The starting design was a helical minibinder of 90 residues, directed against a putative phage tail assembly chaperone from an unclassified Shewanella. The target sequence may represent one domain of that protein.

Target: MKKDDMKAIPENEALALLKGMQGAKSVTVPVFLQRQKLHDGVTFSVSLADYNKFLNASQSGKVSLTVASKDLLMHTVDKEHKAFLTELLGVTGMLDFVMGEVIKEVAPHVSSTLD

Starting design: SELDLDEEELERLSPRELRRLIRAVRRAARRAGDEEARNIARRFAGQARAYIEEIESGEPLEEEISSLFNGMNFLHRTFVQRMRRIEAAQ

In silico complex, binder last:
Amino acid sequence: MKKDDMKAIPENEALALLKGMQGAKSVTVPVFLQRQKLHDGVTFSVSLADYNKFLNASQSGKVSLTVASKDLLMHTVDKEHKAFLTELLGVTGMLDFVMGEVIKEVAPHVSSTLD
Amino acid sequence: SELDLDEEELERLSPRELRRLIRAVRRAARRAGDEEARNIARRFAGQARAYIEEIESGEPLEEEISSLFNGMNFLHRTFVQRMRRIEAAQ
Repeated sequence: MKKDDMKAIPENEALALLKGMQGAKSVTVPVFLQRQKLHDGVTFSVSLADYNKFLNASQSGKVSLTVASKDLLMHTVDKEHKAFLTELLGVTGMLDFVMGEVIKEVAPHVSSTLD
Repeated sequence: SELDLDEEELERLSPRELRRLIRAVRRAARRAGDEEARNIARRFAGQARAYIEEIESGEPLEEEISSLFNGMNFLHRTFVQRMRRIEAAQ
């Protein structure tokens, strides 16, 4: 019902919104482990090119998800957080956790808008 | 396919339904005979179980639940895309 009642915003406003979304996206990931906050926010700067490179690599069948994920994260993390990230990614499950947080912020939310 | 759930559908699953999805994902990966699909399914199962444990703990930390869900959803989406590639190659 609510989806059918929604009207699109004016096109000029939509275009301005889209243009604002086209740059590199800053993503900040607070880190919790064993119910303790280990970091206030590991920061990544992810461009569309970075994201597309990850998608292509992960879908190629030539590299594992682990390799593609580590390449994305290590390439995009702020230099001051790189040592912490290196240690964090050595902990079981943390690679997928961090990827989940980063991808949520940079990937389009297509299915949510259709439901 | 029955495994292709969007984010909202995945979030609405009960722990019992999610455990059922874990089994279906692992079964599909084994039938495909694809090592990468099997690795993704295994990691999905791990994240999904951690998510279930946090929900069932009775003392939810919203940030941990959200983070575990995001990791689980990422792996689920990646699994579905891998399976679609495998099906397209057959």

The binder sat on the target mainly through its third and fourth helices. From the fourth, Ser67, Asn70, Phe74 and Leu75 lay along the target helix that includes Asp96 and Lys104. From the third, Glu36, Arg43 and Gln47 made polar contacts, while residues in and around the connecting loop surrounded target Arg35. All structures and binding effects described here were computed, and none was measured.

Each mutant was compared with its parent, the best design up to that point.

## Mutant 1: position 74

The first substitution was phenylalanine 74 to alanine. This binder ring, on the fourth helix, had rested against target Phe54, Leu65, Met99, Gly100 and Ile103.

The change was predicted to be strongly deleterious, and the parent was kept. The mutant could not be placed on the target with confidence. A methyl group presumably left bare much of the hydrophobic patch that the ring had covered.

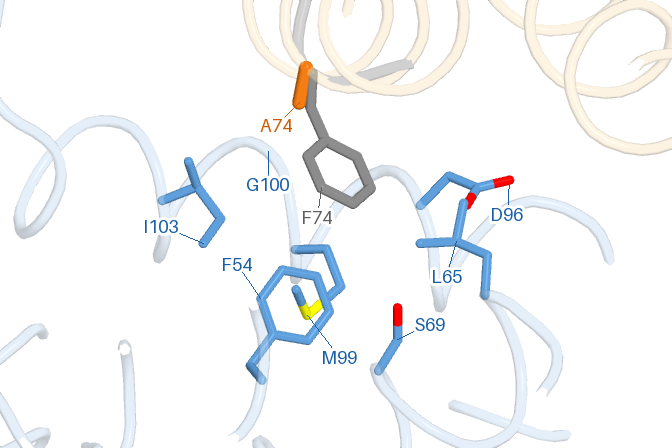
Phenylalanine 74 to alanine, overlaid on the parent's pose near target Phe54, Leu65, Met99 and Ile103, with the old side chain gray, the new one orange and target residues blue. The close-ups each come from a single predicted structure, whose polar contacts are dashed; the text goes by what most predictions agree on, which may be fewer bonds.

## Mutant 2: position 39

On the binder's third helix, a residue with no lasting target contact was changed: asparagine 39 to aspartate.

This mutant was a better predicted binder and became the parent. Asp39 made no lasting contact either, so the interface did not explain the gain. The new negative charge may have suited the binder's nearby arginines.

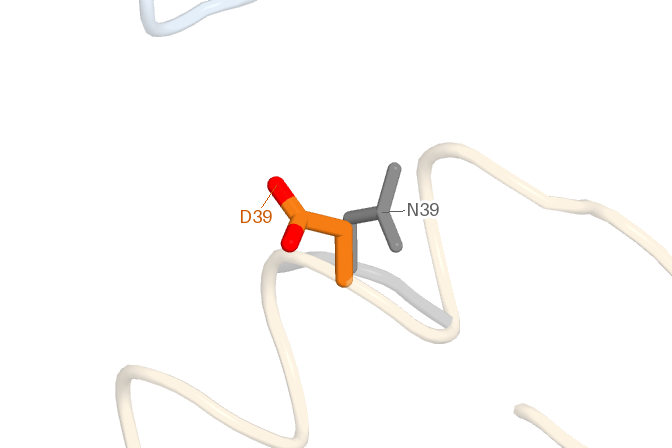
Asparagine 39 to aspartate, with no target residue close enough to draw.

## Mutant 3: position 67

Next came serine 67 to asparagine, on the fourth helix. The serine had lain against target Phe97 and hydrogen-bonded to target Glu101.

The substitution was predicted to impair binding and was dropped. Asn67 still met Phe97 but lost the hydrogen bond, suggesting that the short hydroxyl fitted a geometry the longer amide could not.

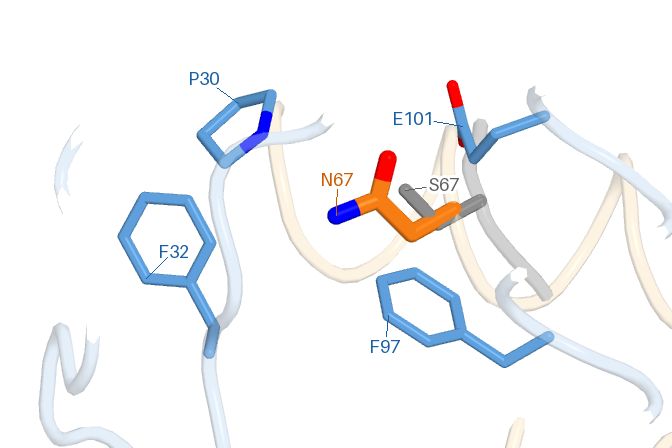
Serine 67 to asparagine, beside target Pro30, Phe32, Phe97 and Glu101.

## Mutant 4: position 47

The substitution glutamine 47 to histidine altered a third-helix residue that, in this parent, only grazed target Gly93, Asp96 and Phe97.

It was predicted to be neutral, so the parent stayed. His47 sat more fully against Asp96 and Phe97, and binder Glu64 gained a hydrogen bond to the backbone of target Arg35. Extra contact evidently did not guarantee a better design.

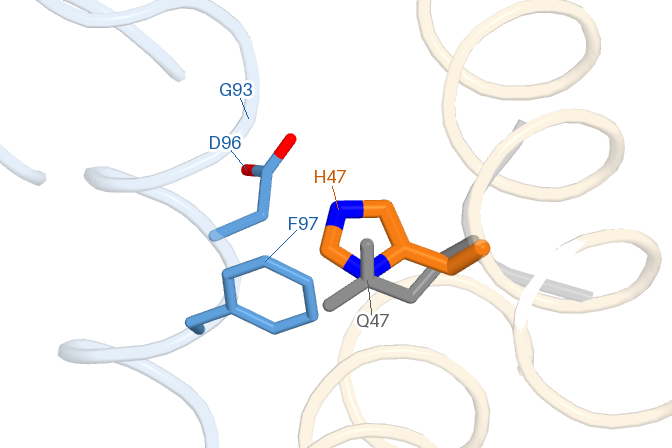
Glutamine 47 to histidine, near target Gly93, Asp96 and Phe97.

## Mutant 5: position 64

Changing glutamate 64 to glycine removed a fourth-helix side chain that had just brushed target Arg35.

Predicted binding was essentially unchanged, and the glycine was not adopted. Gly64 had no persistent contact, so the glutamate's light touch had probably contributed little.

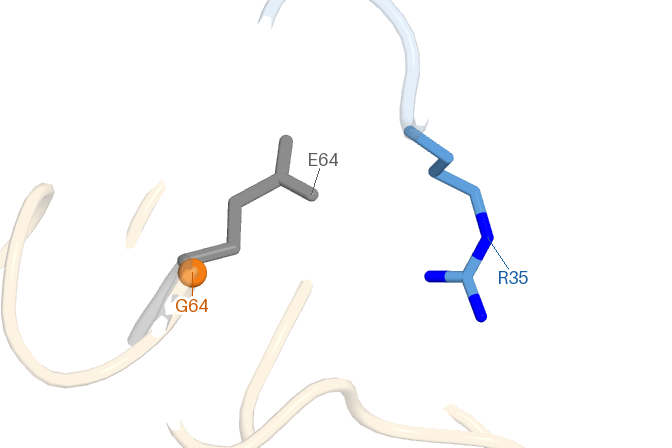
Glutamate 64 to glycine, near target Arg35.

## Mutant 6: position 78

Farther along the fourth helix, the substitution was threonine 78 to leucine. The threonine had leaned on target Leu65.

The mutant was predicted to bind worse and was set aside. Leu78 still touched Leu65, but binder Phe74 lost that contact and binder Glu36 lost its hold on target Ser64 and the Leu65 backbone. Binder Arg43 and Gln47 gained contacts, apparently without compensating. Leucine's shape may have disturbed the arrangement around Leu65.

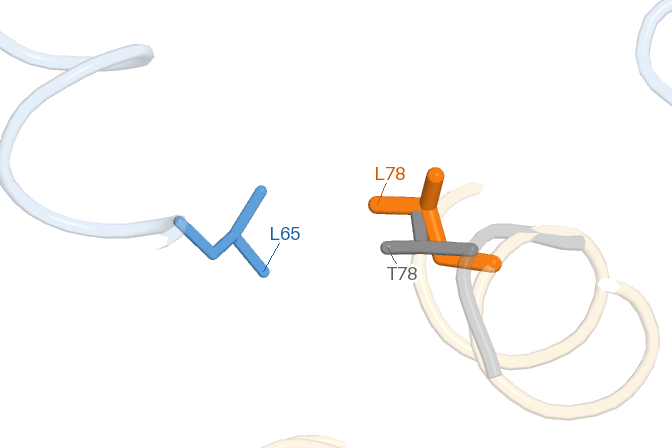
Threonine 78 to leucine, next to target Leu65.

## Mutant 7: positions 36, 74 and 75

Three substitutions came together: glutamate 36 to glutamine, phenylalanine 74 to valine and leucine 75 to phenylalanine. Glu36 had touched target Ser64 and hydrogen-bonded to the backbone of target Leu65. Phe74 had covered the hydrophobic patch, and Leu75 had met target Asp96.

The combination was a far poorer predicted binder and was discarded. No reliable bound arrangement emerged. Shrinking Phe74 was a plausible cause, given the alanine mutant, but the three effects could not be separated.

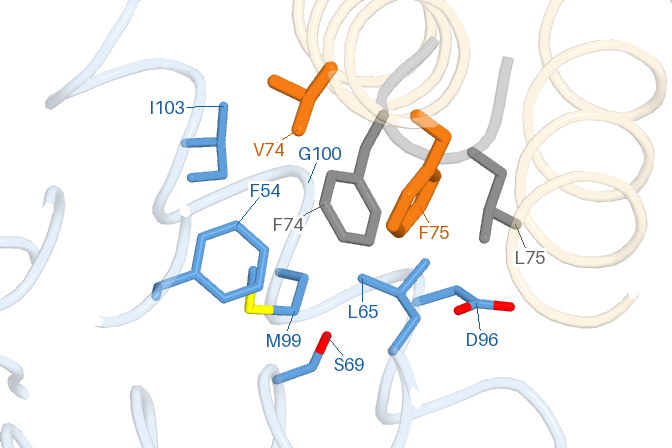
Phenylalanine 74 to valine and leucine 75 to phenylalanine, with target residues including Phe54, Leu65, Asp96 and Met99.

## Mutant 8: position 43

The change arginine 43 to glutamine replaced a third-helix residue that had formed a salt bridge with target Asp96 and a hydrogen bond with target Thr66.

Binding was predicted to be severely impaired, leaving the parent in place. The mutant's position on the target was uncertain. Glutamine is shorter and uncharged, and probably could not link those two partners as arginine had.

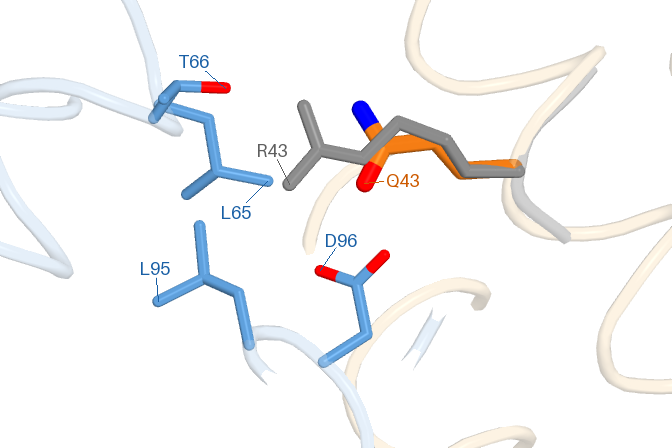
Arginine 43 to glutamine, overlaid on the parent's pose near target Leu65, Thr66, Leu95 and Asp96.

## Mutant 9: positions 7, 53 and 70

This mutant combined glutamate 7 to isoleucine, glutamate 53 to arginine and asparagine 70 to tyrosine. Glu7, on the first helix, had formed a salt bridge with target Lys104. Glu53 had no regular partner, and Asn70 had lain against target Gly100 and Lys104.

The set was predicted to be highly deleterious and was not kept. Neither Ile7 nor Arg53 held a target contact, while Tyr70 retained the asparagine's neighbors. The lost salt bridge, the bulky ring or both could have been responsible.

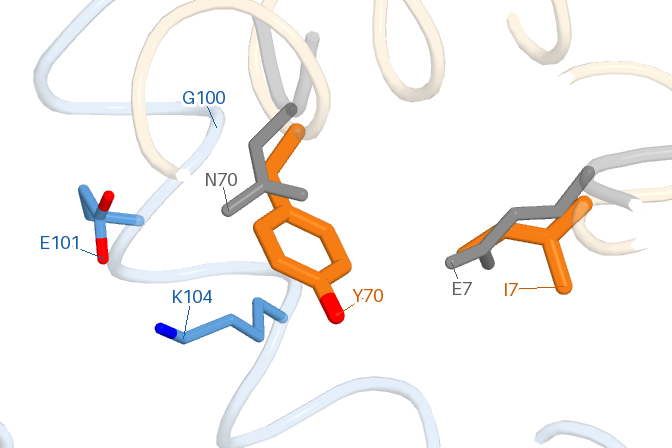
Asparagine 70 to tyrosine and glutamate 7 to isoleucine, near target Gly100, Glu101 and Lys104.

## Mutant 10: positions 42, 47 and 70

Here asparagine 70 to tyrosine was joined by arginine 42 to serine and glutamine 47 to threonine. Asn70 had met target Gly100 and Lys104, Arg42 had no stable contact, and Gln47 had skimmed target Gly93, Asp96 and Phe97.

The mutant was predicted to bind much worse and was rejected. Ser42 had no partner, and Thr47 only grazed Phe97. Tyr70 again met Gly100 and Lys104, and binder Glu7 lost its salt bridge to that lysine. Suspicion fell on the tyrosine shared with the previous mutant, although it was never tested alone.

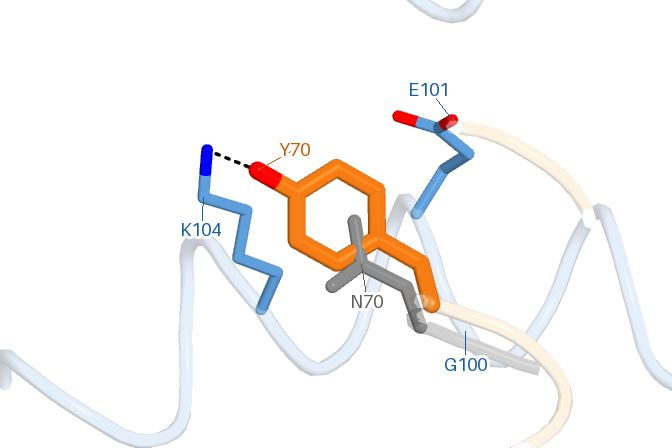
Asparagine 70 to tyrosine, beside target Gly100, Glu101 and Lys104.

## Mutant 11: position 78

The binder residue leaning on target Leu65 was changed again, this time threonine 78 to isoleucine.

The predicted effect was neutral, and threonine was retained. Ile78 reached target Phe54 as well as Leu65. Binder Gln47 gained a hydrogen bond to the backbone of target Gly93, and binder Gln81 one to target Gln59. Isoleucine branches at the beta carbon, as threonine does, which may explain why it was tolerated where leucine was not.

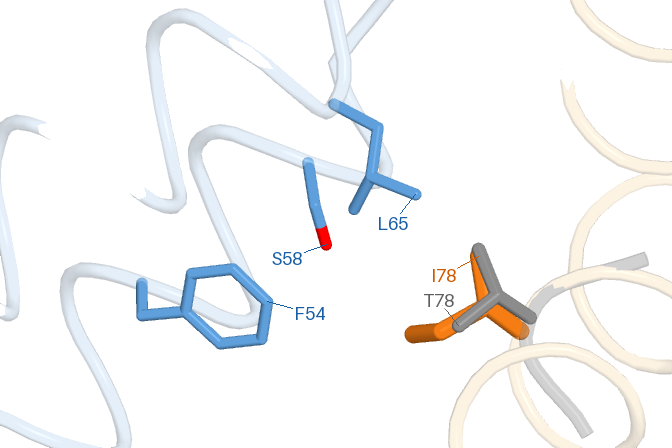
Threonine 78 to isoleucine, near target Phe54, Ser58 and Leu65.

## Mutant 12: position 70

A single substitution, asparagine 70 to leucine, replaced the fourth-helix amide lying against target Gly100 and Lys104.

It was predicted to impair binding greatly and was not carried forward. Leu70 kept both neighbors and added target Glu101, while binder Glu64 gained a hydrogen bond to the backbone of target Arg35. Together with the tyrosine mutants, this suggested that the charged surroundings suited a compact polar side chain better than a greasy or bulky one.

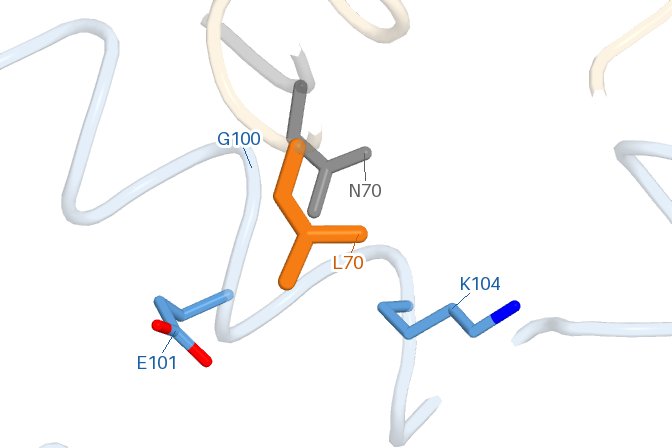
Asparagine 70 to leucine, beside target Gly100, Glu101 and Lys104.

## Mutant 13: positions 36, 47 and 57

The substitutions were glutamate 36 to histidine, glutamine 47 to tryptophan and serine 57 to tryptophan. Glu36 had engaged target Ser64 and the Leu65 backbone. Gln47 had grazed target Gly93, Asp96 and Phe97, and Ser57, in the binder's loop, had brushed target Arg35.

This mutant was predicted to bind about as well as the parent, which remained. His36 hydrogen-bonded to the backbone of target Gly61 and Val63, Trp47 rested on Asp96 and Phe97, and Trp57 found no lasting partner. Binder Arg43 and Gln81 gained contacts, but binder Glu54, Glu59 and Leu61 all let go of Arg35. Gains and losses may have canceled.

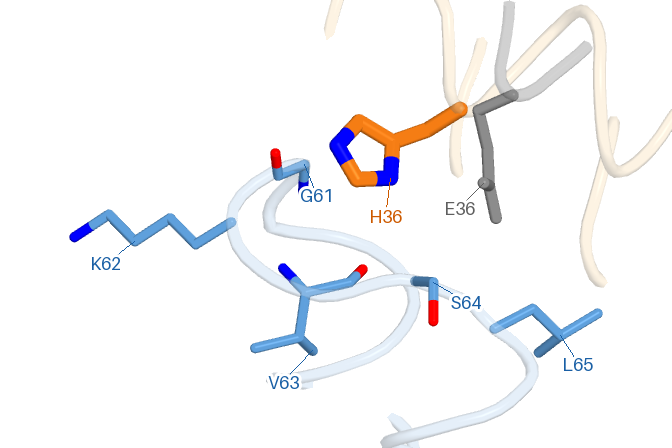
Glutamate 36 to histidine, alongside the target stretch from Gly61 to Leu65.

## Mutant 14: position 75

The next substitution was leucine 75 to methionine, at a fourth-helix site that had touched target Asp96.

It was predicted to improve binding, and the mutant became the parent. Met75 reached target Leu65 as well as Asp96. Binder Arg43 and Gln47 settled against Asp96, and Gln47 hydrogen-bonded to the backbone of target Gly93. Binder Glu36 lost contact with target Ser64, and binder Phe74 with Leu65. The flexible, unbranched methionine probably fitted the space between Leu65 and Asp96 better.

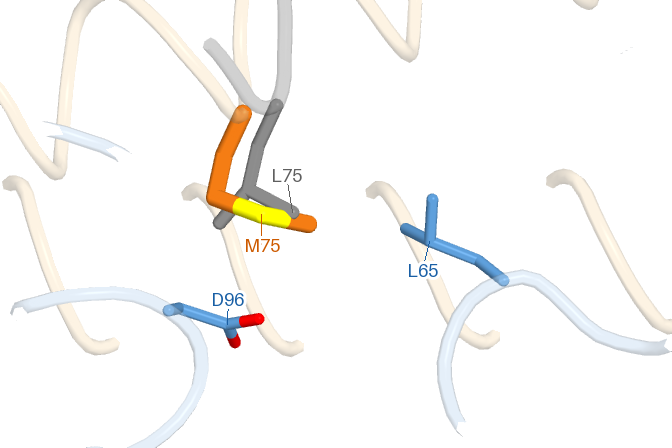
Leucine 75 to methionine, with target Leu65 and Asp96.

## Mutant 15: position 63

Early in the fourth helix, the change was glutamate 63 to valine. In this parent, the glutamate had lain against target Pro30 and Phe32 and formed a salt bridge with target Lys37.

The result was a much poorer predicted binder, so glutamate stayed. Val63 kept only Phe32, and binder Arg43 packed less closely on target Asp96. Valine likely lacked both the reach and the charge that this site favored.

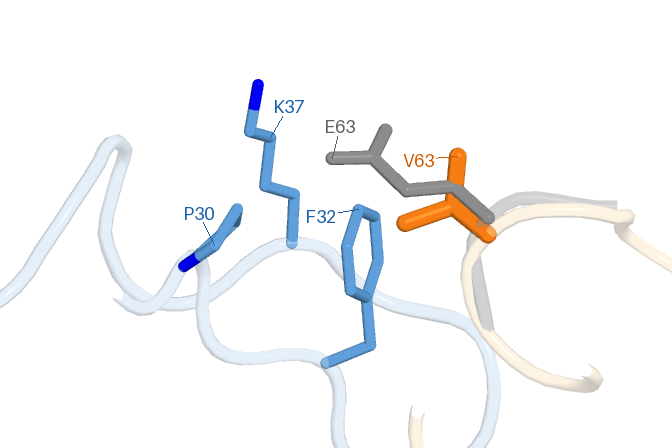
Glutamate 63 to valine, near target Pro30, Phe32 and Lys37.

## Mutant 16: position 60

In the binder's loop, proline 60 to aspartate altered a residue that had only skimmed target Arg35.

The substitution was predicted to be neutral and was not retained. Asp60 made no persistent contact, and binder Glu59 exchanged its backbone hydrogen bond to Arg35 for a packing contact. Placing an acid near an arginine was evidently not enough to make a salt bridge.

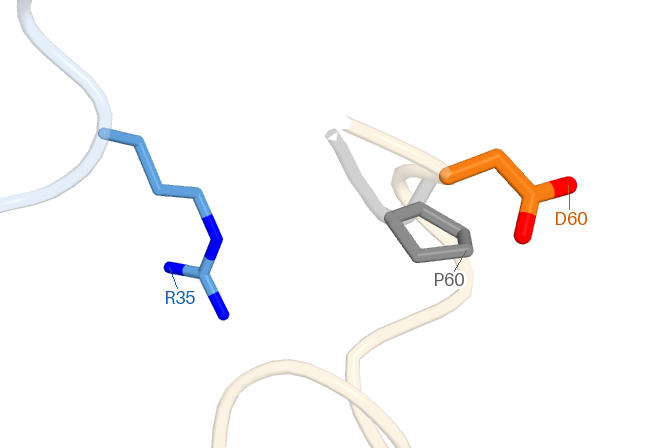
Proline 60 to aspartate, near target Arg35.

## Mutant 17: positions 46, 71 and 87

This mutant carried glycine 46 to arginine, glycine 71 to alanine and glutamate 87 to alanine. Gly46, on the third helix, and Glu87, on the fourth, had no regular target contacts. Gly71 had lightly touched target Asp96, Phe97 and Gly100.

Together the substitutions were predicted to be beneficial, and all were kept. Arg46 reached target Thr92, Ala71 kept the same light contacts, and Ala87 had no partner. Binder Asn70 lost its contact with Gly100. Replacing two glycines may have steadied the helices, and the Thr92 contact may have helped, but no single substitution could be credited.

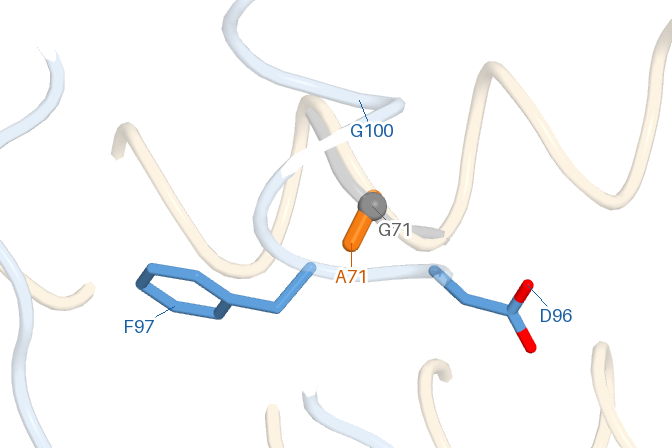
Glycine 71 to alanine, facing target Asp96, Phe97 and Gly100.

## The resulting design and the target's preferences

The best design overall was mutant 17: SELDLDEEELERLSPRELRRLIRAVRRAARRAGDEEARDIARRFARQARAYIEEIESGEPLEEEISSLFNAMNFMHRTFVQRMRRIAAAQ

It carried asparagine 39 to aspartate, glycine 46 to arginine, glycine 71 to alanine, leucine 75 to methionine and glutamate 87 to alanine. It was a far better predicted binder than the starting design, with a confidently modelled interface.

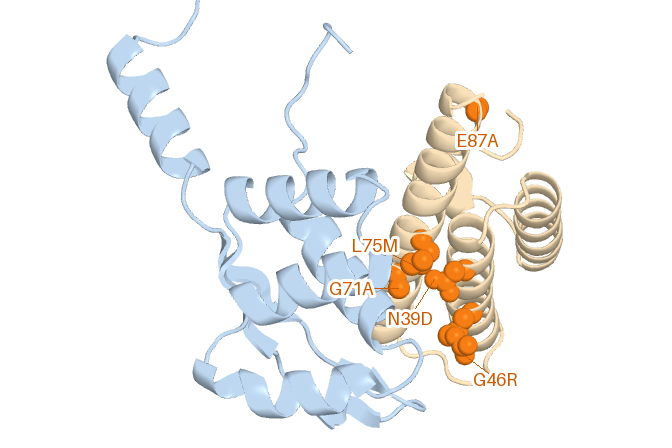
The final complex, with the target pale blue, the binder pale orange and side chains that differ from the start as orange spheres.

The predictions favored a hydrophobic center held by well-matched polar contacts. At the center, binder Phe74 supplied a large ring for the patch around target Phe54, Met99 and Ile103. Beside it, methionine was preferred to leucine at position 75, and beta-branched threonine or isoleucine to leucine at position 78.

Around that center, the predictions favored binder Arg43 for target Asp96 and Thr66, and binder Glu63 for target Phe32 and Lys37. Compact polar residues, binder Ser67 and Asn70, suited target Glu101 and Lys104, and both hydrogen-bonded to Glu101 in the final model. Binder positions 47, 60 and 64 tolerated some change without predicted gain.

The changes to avoid, by these predictions, were shrinking Phe74, removing the long charged side chain at position 43 or 63, replacing Ser67 with a larger amide, and putting a greasy or bulky residue at position 70.